Mutating a minibinder against 4-hydroxy 2-oxovalerate aldolase

The target is 4-hydroxy 2-oxovalerate aldolase from Pseudomonadota, possibly just one domain of it: MLKHLDVTLRDGGYRNQFSFPLEYIIEHIKNLTKARVEYIEIGYRKGSFKPMANIGLTGLCSNDYVKSLRNAVPDAKLVIIAHPHNITQTDIRELKALGISLLRLCLNKNDVESTFALCRYASSLGLCVSINITRVSQIDVNYLRRIAMKAVNCGVDIFI

The starting minibinder has 83 residues: GRRRRRYRDLYASVQVSPDPGGEVFVHTTIMFKDPESLPDPSDLFEPFVRRIVEAALEVLADGDGDVEVVLDPDGRPFRRRFR

Predicted starting complex, target first:
Amino acid sequence: MLKHLDVTLRDGGYRNQFSFPLEYIIEHIKNLTKARVEYIEIGYRKGSFKPMANIGLTGLCSNDYVKSLRNAVPDAKLVIIAHPHNITQTDIRELKALGISLLRLCLNKNDVESTFALCRYASSLGLCVSINITRVSQIDVNYLRRIAMKAVNCGVDIFI
Amino acid sequence: GRRRRRYRDLYASVQVSPDPGGEVFVHTTIMFKDPESLPDPSDLFEPFVRRIVEAALEVLADGDGDVEVVLDPDGRPFRRRFR
């Protein structure tokens, strides 16, 4: 079964400091939803890995931004990605309450346990959560297997 | 209008994420060559997105990773392999 996740608003945001106008974002989501794209990633909660000056809407995903999208595109499955060092349990509670369909957590390779602690918390609230691993081809396969086993035991719904 | 030429500034990065449960996740990033020229969202209509999905399925059949899909002015995809 094929599941489609569009990540344009986050991944493409590096090109424009995450500065998509809100009206653009809403139309983008509406068009993708009409085209039956299942999941639409709306940005980073509280920033990319390193801080960025003058960061736009899709680099922060403030409560107001998420609420605006929830109201404007009630049928869309909205996805947020975050780095564990940028967010807390409070962010996870707020995102669940705002109706986010999936939280993607970037694996903090220097503190794997903090990543999985946030995964367990999100799962305990009933929020679907995934682990995102960058440069996976450069990682020892036995280490990757151990991470995948931990993800399953933490209630991770999707491993990417 | 010159709306068809805007498709030549778009491409998709496709990444495959295999799942032991038999699901396959396809990630797409719709890219534009000029970061100061956002593509018109109305150009993201269903036939264009469907062609991107079709290209992603071809990559999956070949077992490749990321692929760059560049649409010509008539909306026909061509595939450029990218790591």

All structures and binding outcomes here are computed predictions, with no experiment behind them.

The first variant puts P39S/E46Q/V49N into the binder, removing a loop proline and, in helix 1, a negative charge and a hydrophobic side chain. The starting design is the current lead, and it cannot be placed reliably on the target, so what its residues touch is unknown. For binding to the target, the combination is predicted to be detrimental. The variant has no dependable placement either, so contacts cannot explain the loss, and the mutations are dropped.

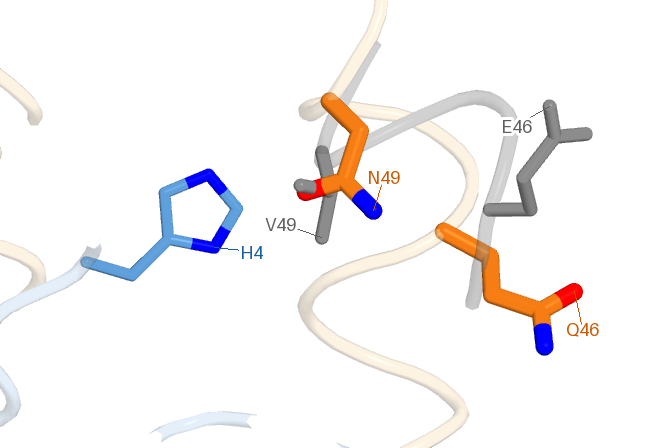
Binder mutations V49N and E46Q near target H4, with the old binder laid onto the new pose, old side chains in gray, new ones in orange and target residues in blue. These views use one predicted model apiece and draw its polar contacts as dashes; the description keeps to bonds found in a majority of the models.

E23Q/F25D/P41Q/V49L moves a negative charge along the binder's strand 2 at the cost of an aromatic ring, replaces a loop proline and enlarges a helix 1 valine. This mutant is expected to bind less avidly than the current lead and is set aside. Its position on the target is uncertain. Aspartate is generally a poor strand former, which may contribute.

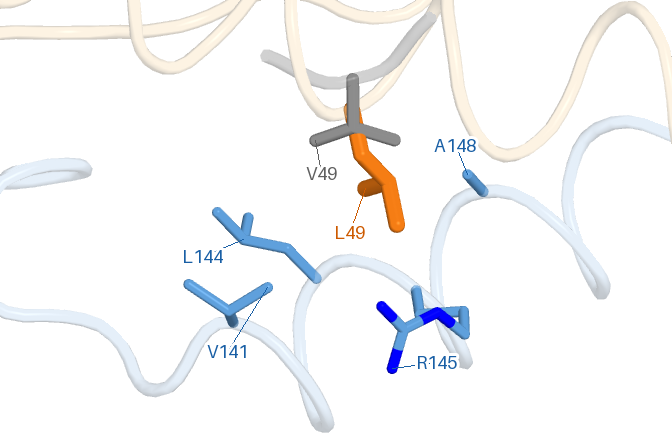
V49L with target V141, L144, R145 and A148, the old binder overlaid on the new pose.

Y11F/F25W/V26K removes a hydroxyl from strand 1 and puts a larger ring and a positive charge side by side in strand 2. The sequence containing these mutations is predicted to bind more loosely, and it is not kept. No trustworthy contacts emerge, though a lysine in place of valine could be costly if that site needs to be buried.

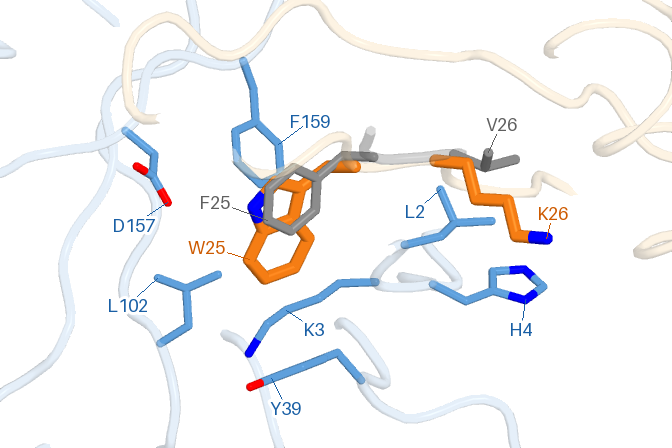
F25W and V26K with target L2, K3, H4, D157 and F159.

V26W/K33W/P39V introduces tryptophans into strand 2 and the following loop, and swaps a loop proline for valine. With these mutations the modelled interaction is undermined, so the lead stays. The added hydrophobic bulk yields no convincing binding mode, and the cause of the loss is unclear.

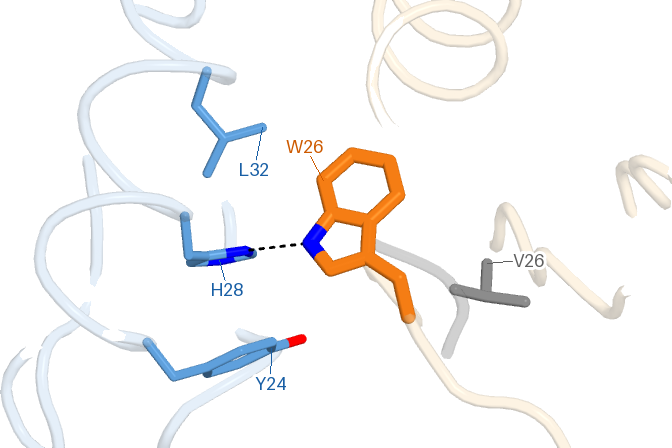
V26W with target Y24, H28 and L32, the old binder overlaid on the new pose.

P35L/L38N/P41A stays within the loop between strand 2 and helix 1, removing two prolines and making a leucine site polar. Its predicted effect is to leave binding about as it is. The docking remains unresolved, so this says little about what the loop would tolerate in a real interface. Nothing is carried forward.

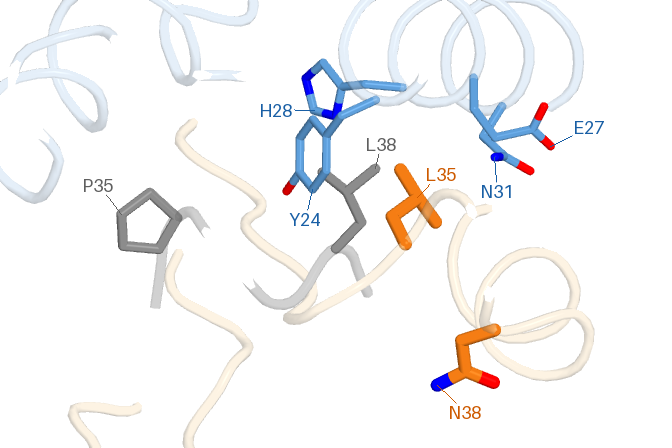
P35L and L38N with target Y24, E27, H28 and N31, the old binder overlaid on the new pose.

T28F/M31W/F32E/V49T places large aromatics in strand 2 and just beyond it, turns a loop phenylalanine into an acid and adds a hydroxyl to helix 1. For predicted binding, this set is detrimental, and it is discarded. Without a credible model of the complex, crowding by the new rings cannot be told apart from loss of the old one.

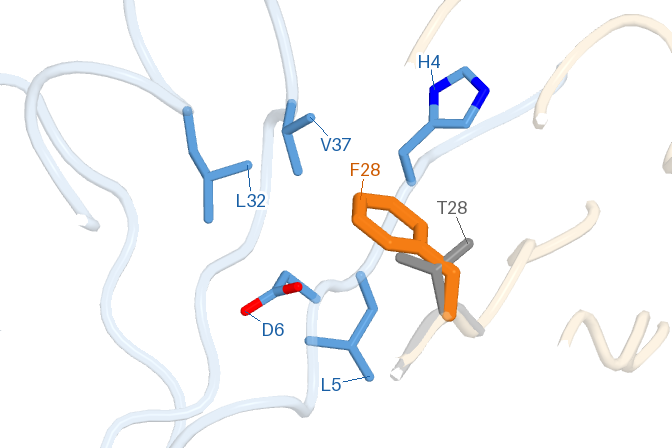
T28F with target H4, L5, D6, L32 and V37.

F25I/I30L/S42D/L57F exchanges hydrophobic residues in strand 2 and helix 1 and adds an acid to the loop. The mutant is expected to bind less avidly than the current lead, which is retained. Its placement is too doubtful to point to a cause.

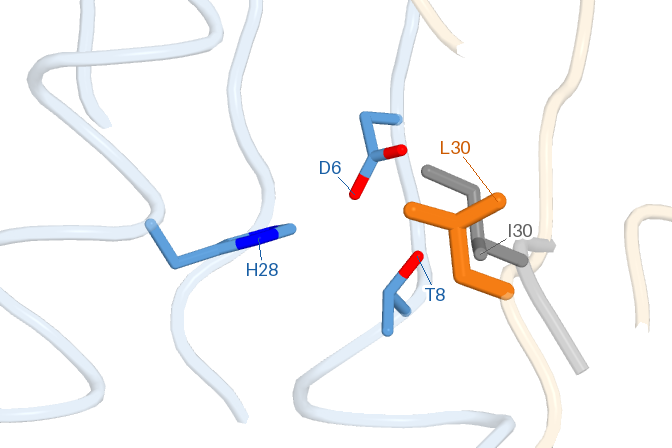
I30L with target D6, T8 and H28.

R8E/I30L/V53T/D62R pairs the same strand 2 leucine with charge reversals near the N terminus and in helix 1, plus a more polar residue at helix position 53. This sequence is predicted to bind with roughly unchanged tightness and is not adopted. It finds no definite site, and the mutations could be individually harmless or could offset one another.

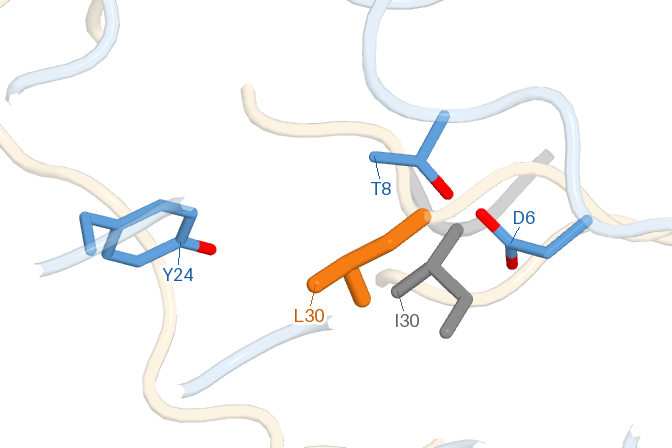
I30L with target D6, T8 and Y24.

Y11H/E23N/E46M replaces the strand 1 tyrosine and removes an acid from each of strand 2 and helix 1. The computed interaction is essentially undisturbed, and the lead stays. The complex remains poorly defined, which suggests that shedding these negative charges is not enough to establish an interface.

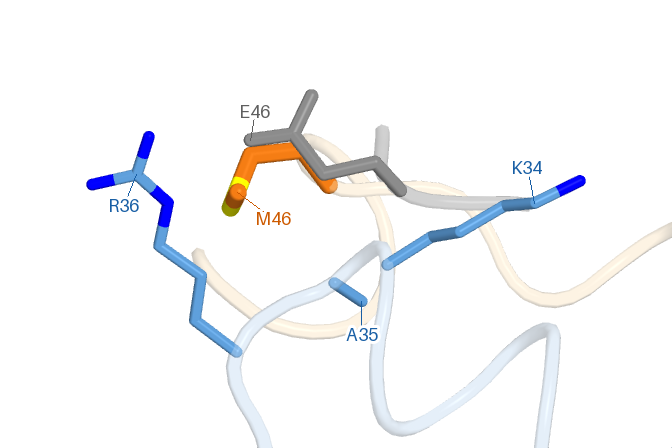
E46M with target K34, A35 and R36.

M31Q/P41V/S42L makes the start of the binder's long loop more polar and a later stretch more hydrophobic. What this does to predicted binding is weaken it, so it is dropped. There are no reliable contacts from which to draw a reason.

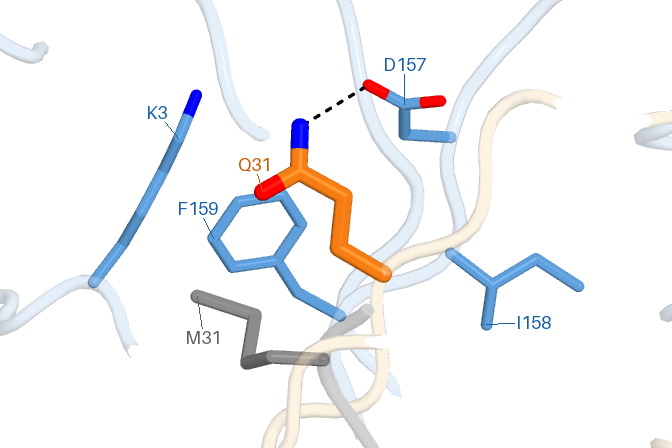
M31Q with target K3, D157, I158 and F159, the old binder overlaid on the new pose.

V24I/V26L/T28A/K33I alters alternating residues along one face of strand 2 and replaces a loop lysine with isoleucine. For binding, the set is predicted to be detrimental, and it is not kept. The binding mode is again unsettled. V26L and T28A both give up beta-branched residues, so a less stable strand is one possibility.

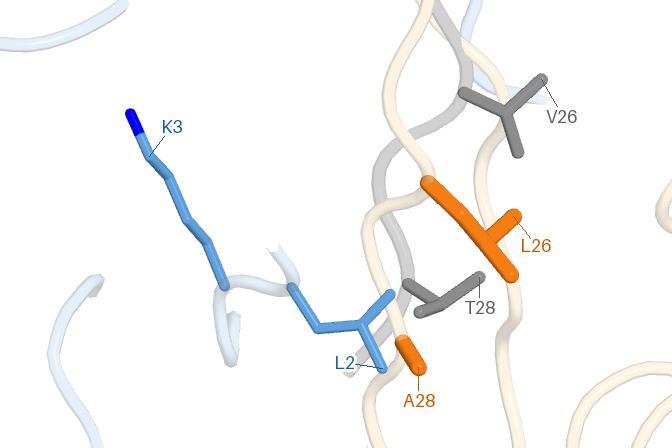
T28A and V26L with target L2 and K3, the old binder overlaid on the new pose.

Y11E/I30L/M31L/P41A adds an acid to strand 1, puts two leucines where strand 2 meets the loop and removes a loop proline. In the prediction, this sequence binds more loosely than the current lead and is set aside. Its geometry on the target is too uncertain to say why.

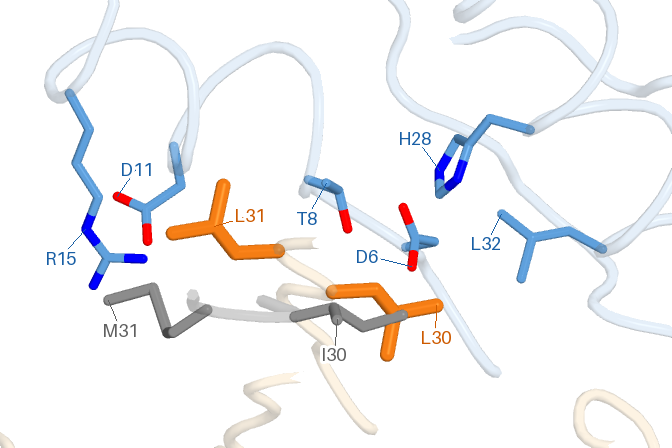
I30L and M31L with target D6, T8, D11, R15, H28 and L32.

D19R/F25V/I30L/F45T reverses a charge in strand 1, changes two hydrophobic residues in strand 2 and replaces the phenylalanine just before helix 1 with threonine. As before, the old residues have no assignable partners. This mutant is expected to bind far more avidly, and it becomes the current lead with all four mutations.

There is now a well-defined complex, in which the binder's strand 2 pairs backbone to backbone with the target's N-terminal strand. Binder R19 rests against target D157 and forms a salt bridge with it, while binder V25 sits against target F159. Binder L30 contacts target T8 and hydrogen bonds to it through its own backbone, and binder T45 only grazes target A35.

The charge reversal is an attractive explanation, since the original aspartate would probably repel target D157 in this arrangement. Valine also suits a strand and may fit against target F159 more easily than a ring does, although the similar isoleucine appears in a variant that fares worse. I30L is evidently no guarantee, having appeared in neutral and weaker variants. None of the four is tested alone, so the credit belongs to the set.

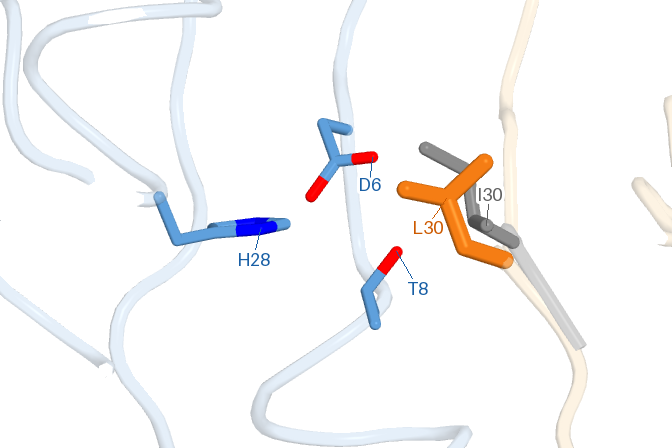
I30L with target D6, T8 and H28.

H27E/E36L/I52V is built on this lead. Binder H27 in strand 2 lies against target L5 and F159, binder I52 in helix 1 leans on target H4, and binder E36 in the loop has no lasting partner. With these mutations the predicted interaction is undermined, and they are dropped.

Binder E27 keeps target L5 and gains a salt bridge to target R104, but gives up target F159. The shorter binder V52 no longer holds target H4, and binder L36 stays unengaged. Elsewhere, binder V26, L30 and F32 lose their packing against target H4, T8 and G12, respectively. In exchange, binder G22 and T28 gain hydrogen bonds to target M1 and D6, and binder P35 meets target R15. A plausible reading is that the new contacts do not repay the lost packing, particularly around target H4.

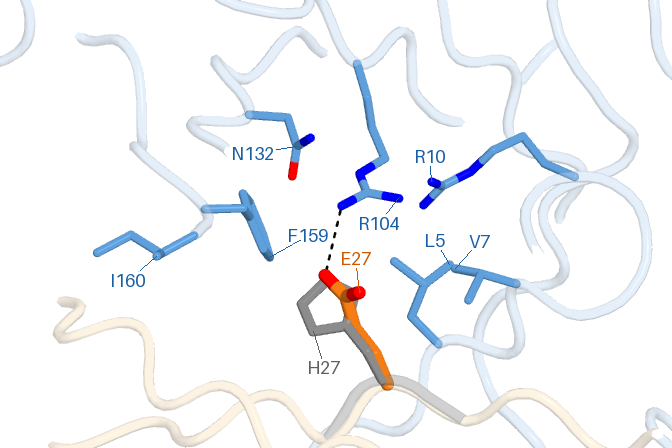
H27E with target L5, V7, R104 and F159.

E23D/H27E/P35L puts the same glutamate in different company. In the current lead, binder E23 in strand 2 touches target M1 and forms a salt bridge with target K3, binder H27 contacts target L5 and F159, and binder P35 rests on target N16. The predicted effect is to leave binding about as it is, so the lead stays.

Binder E27 again trades target F159 for the bridge to target R104. The shorter binder D23 loses target K3 but stays against target M1 and hydrogen bonds to its backbone. Binder L35 just brushes target N16, S19 and P21, and binder R19 shifts its packing from target D157 to I158. One salt bridge may simply be replacing another. The result also hints that H27E alone does not account for the previous loss, which makes I52V a reasonable suspect there.

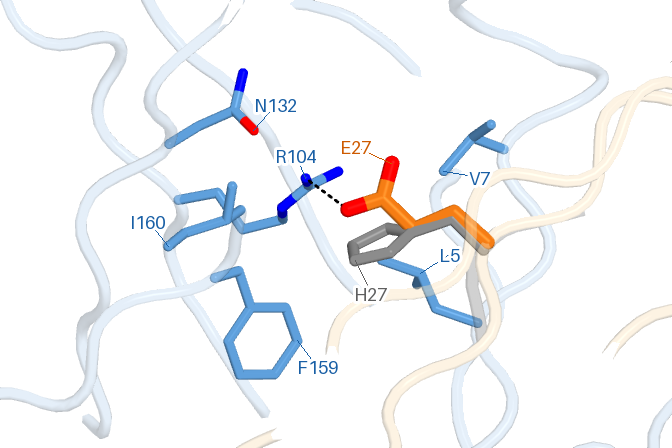
H27E with target L5, R104, N132, F159 and I160.

Y11E/T28S/D66R changes a residue in each of the binder's strands. Binder Y11 and D66 have no persistent contact with the target, whereas binder T28 lies against target H4, hydrogen bonds to it, and pairs its backbone with target L5 and V7. For binding to the target, the combination is predicted to be beneficial, and it becomes the current lead.

Binder S28 keeps all of those contacts and adds a hydrogen bond to target D6. Losing threonine's methyl group may let the hydroxyl orient between target H4 and D6, although threonine also reaches D6 in the weaker H27E/E36L/I52V variant. Binder E11 and R66 still do not engage the target, but they could act through the fold or overall electrostatics, so the gain cannot be assigned to serine alone.

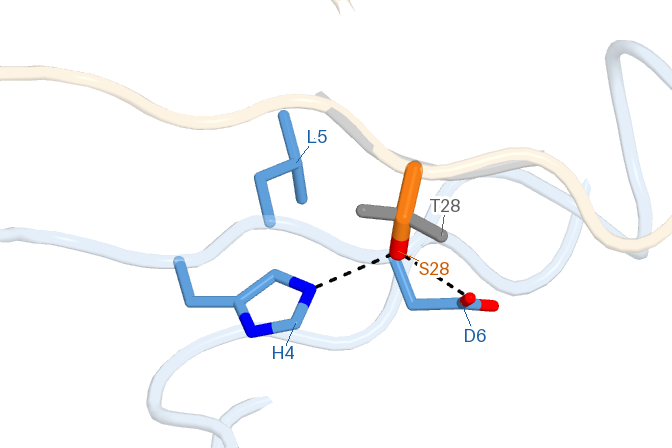
T28S with target H4, L5 and D6.

The best design overall carries Y11E/D19R/F25V/T28S/I30L/F45T/D66R. It has a confidently modelled interface and is predicted to bind far better than the start. Its sequence is: GRRRRRYRDLEASVQVSPRPGGEVVVHSTLMFKDPESLPDPSDLTEPFVRRIVEAALEVLADGDGRVEVVLDPDGRPFRRRFR

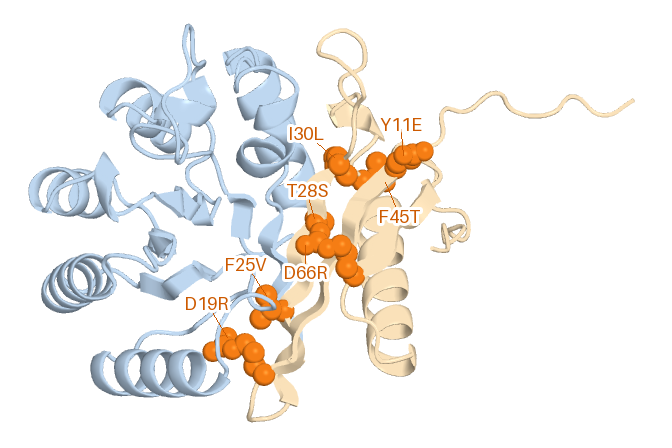
The whole final complex, with the target in pale blue, the binder in pale orange and side chains that differ from the start as orange spheres.

What the predictions favor against this target is a binder strand that pairs with its N-terminal strand. Binder V24, V26 and S28 supply the backbone hydrogen bonds to target M1, K3, L5 and V7, and binder T29 and L30 continue the contact to target D11 and T8. The favored design has compact hydrophobic side chains at binder 25, against target F159, and at binder 26, against target L2 and H4, with a small hydroxyl at binder 28 for target H4 and D6. Complementary charges flank the pairing, with binder R19 opposite target D157 and binder E23 opposite target K3.

The binder's loop and helix 1 cover the neighboring surface, mostly with nonpolar side chains. Binder F32 lies against target G12, R15, N16 and F20, and binder L38, P41 and L44 follow the target helix from Y24 to L32. Binder V49 meets target A35 and V37, binder I52 and V53 cover target H4 and L2, and binder E46 forms a salt bridge with target R36.

The cautions are softer, because every mutation comes in a group and most are tried on a binder with no defined site. The predictions lean against an acid at binder 19, large rings or charges at 25 and 26, loss of the hydroxyl at 28 or the ring at 32, replacing the valine at 49, and shortening the isoleucine at 52. They also show no net gain from a new salt bridge when existing contacts are lost along the way.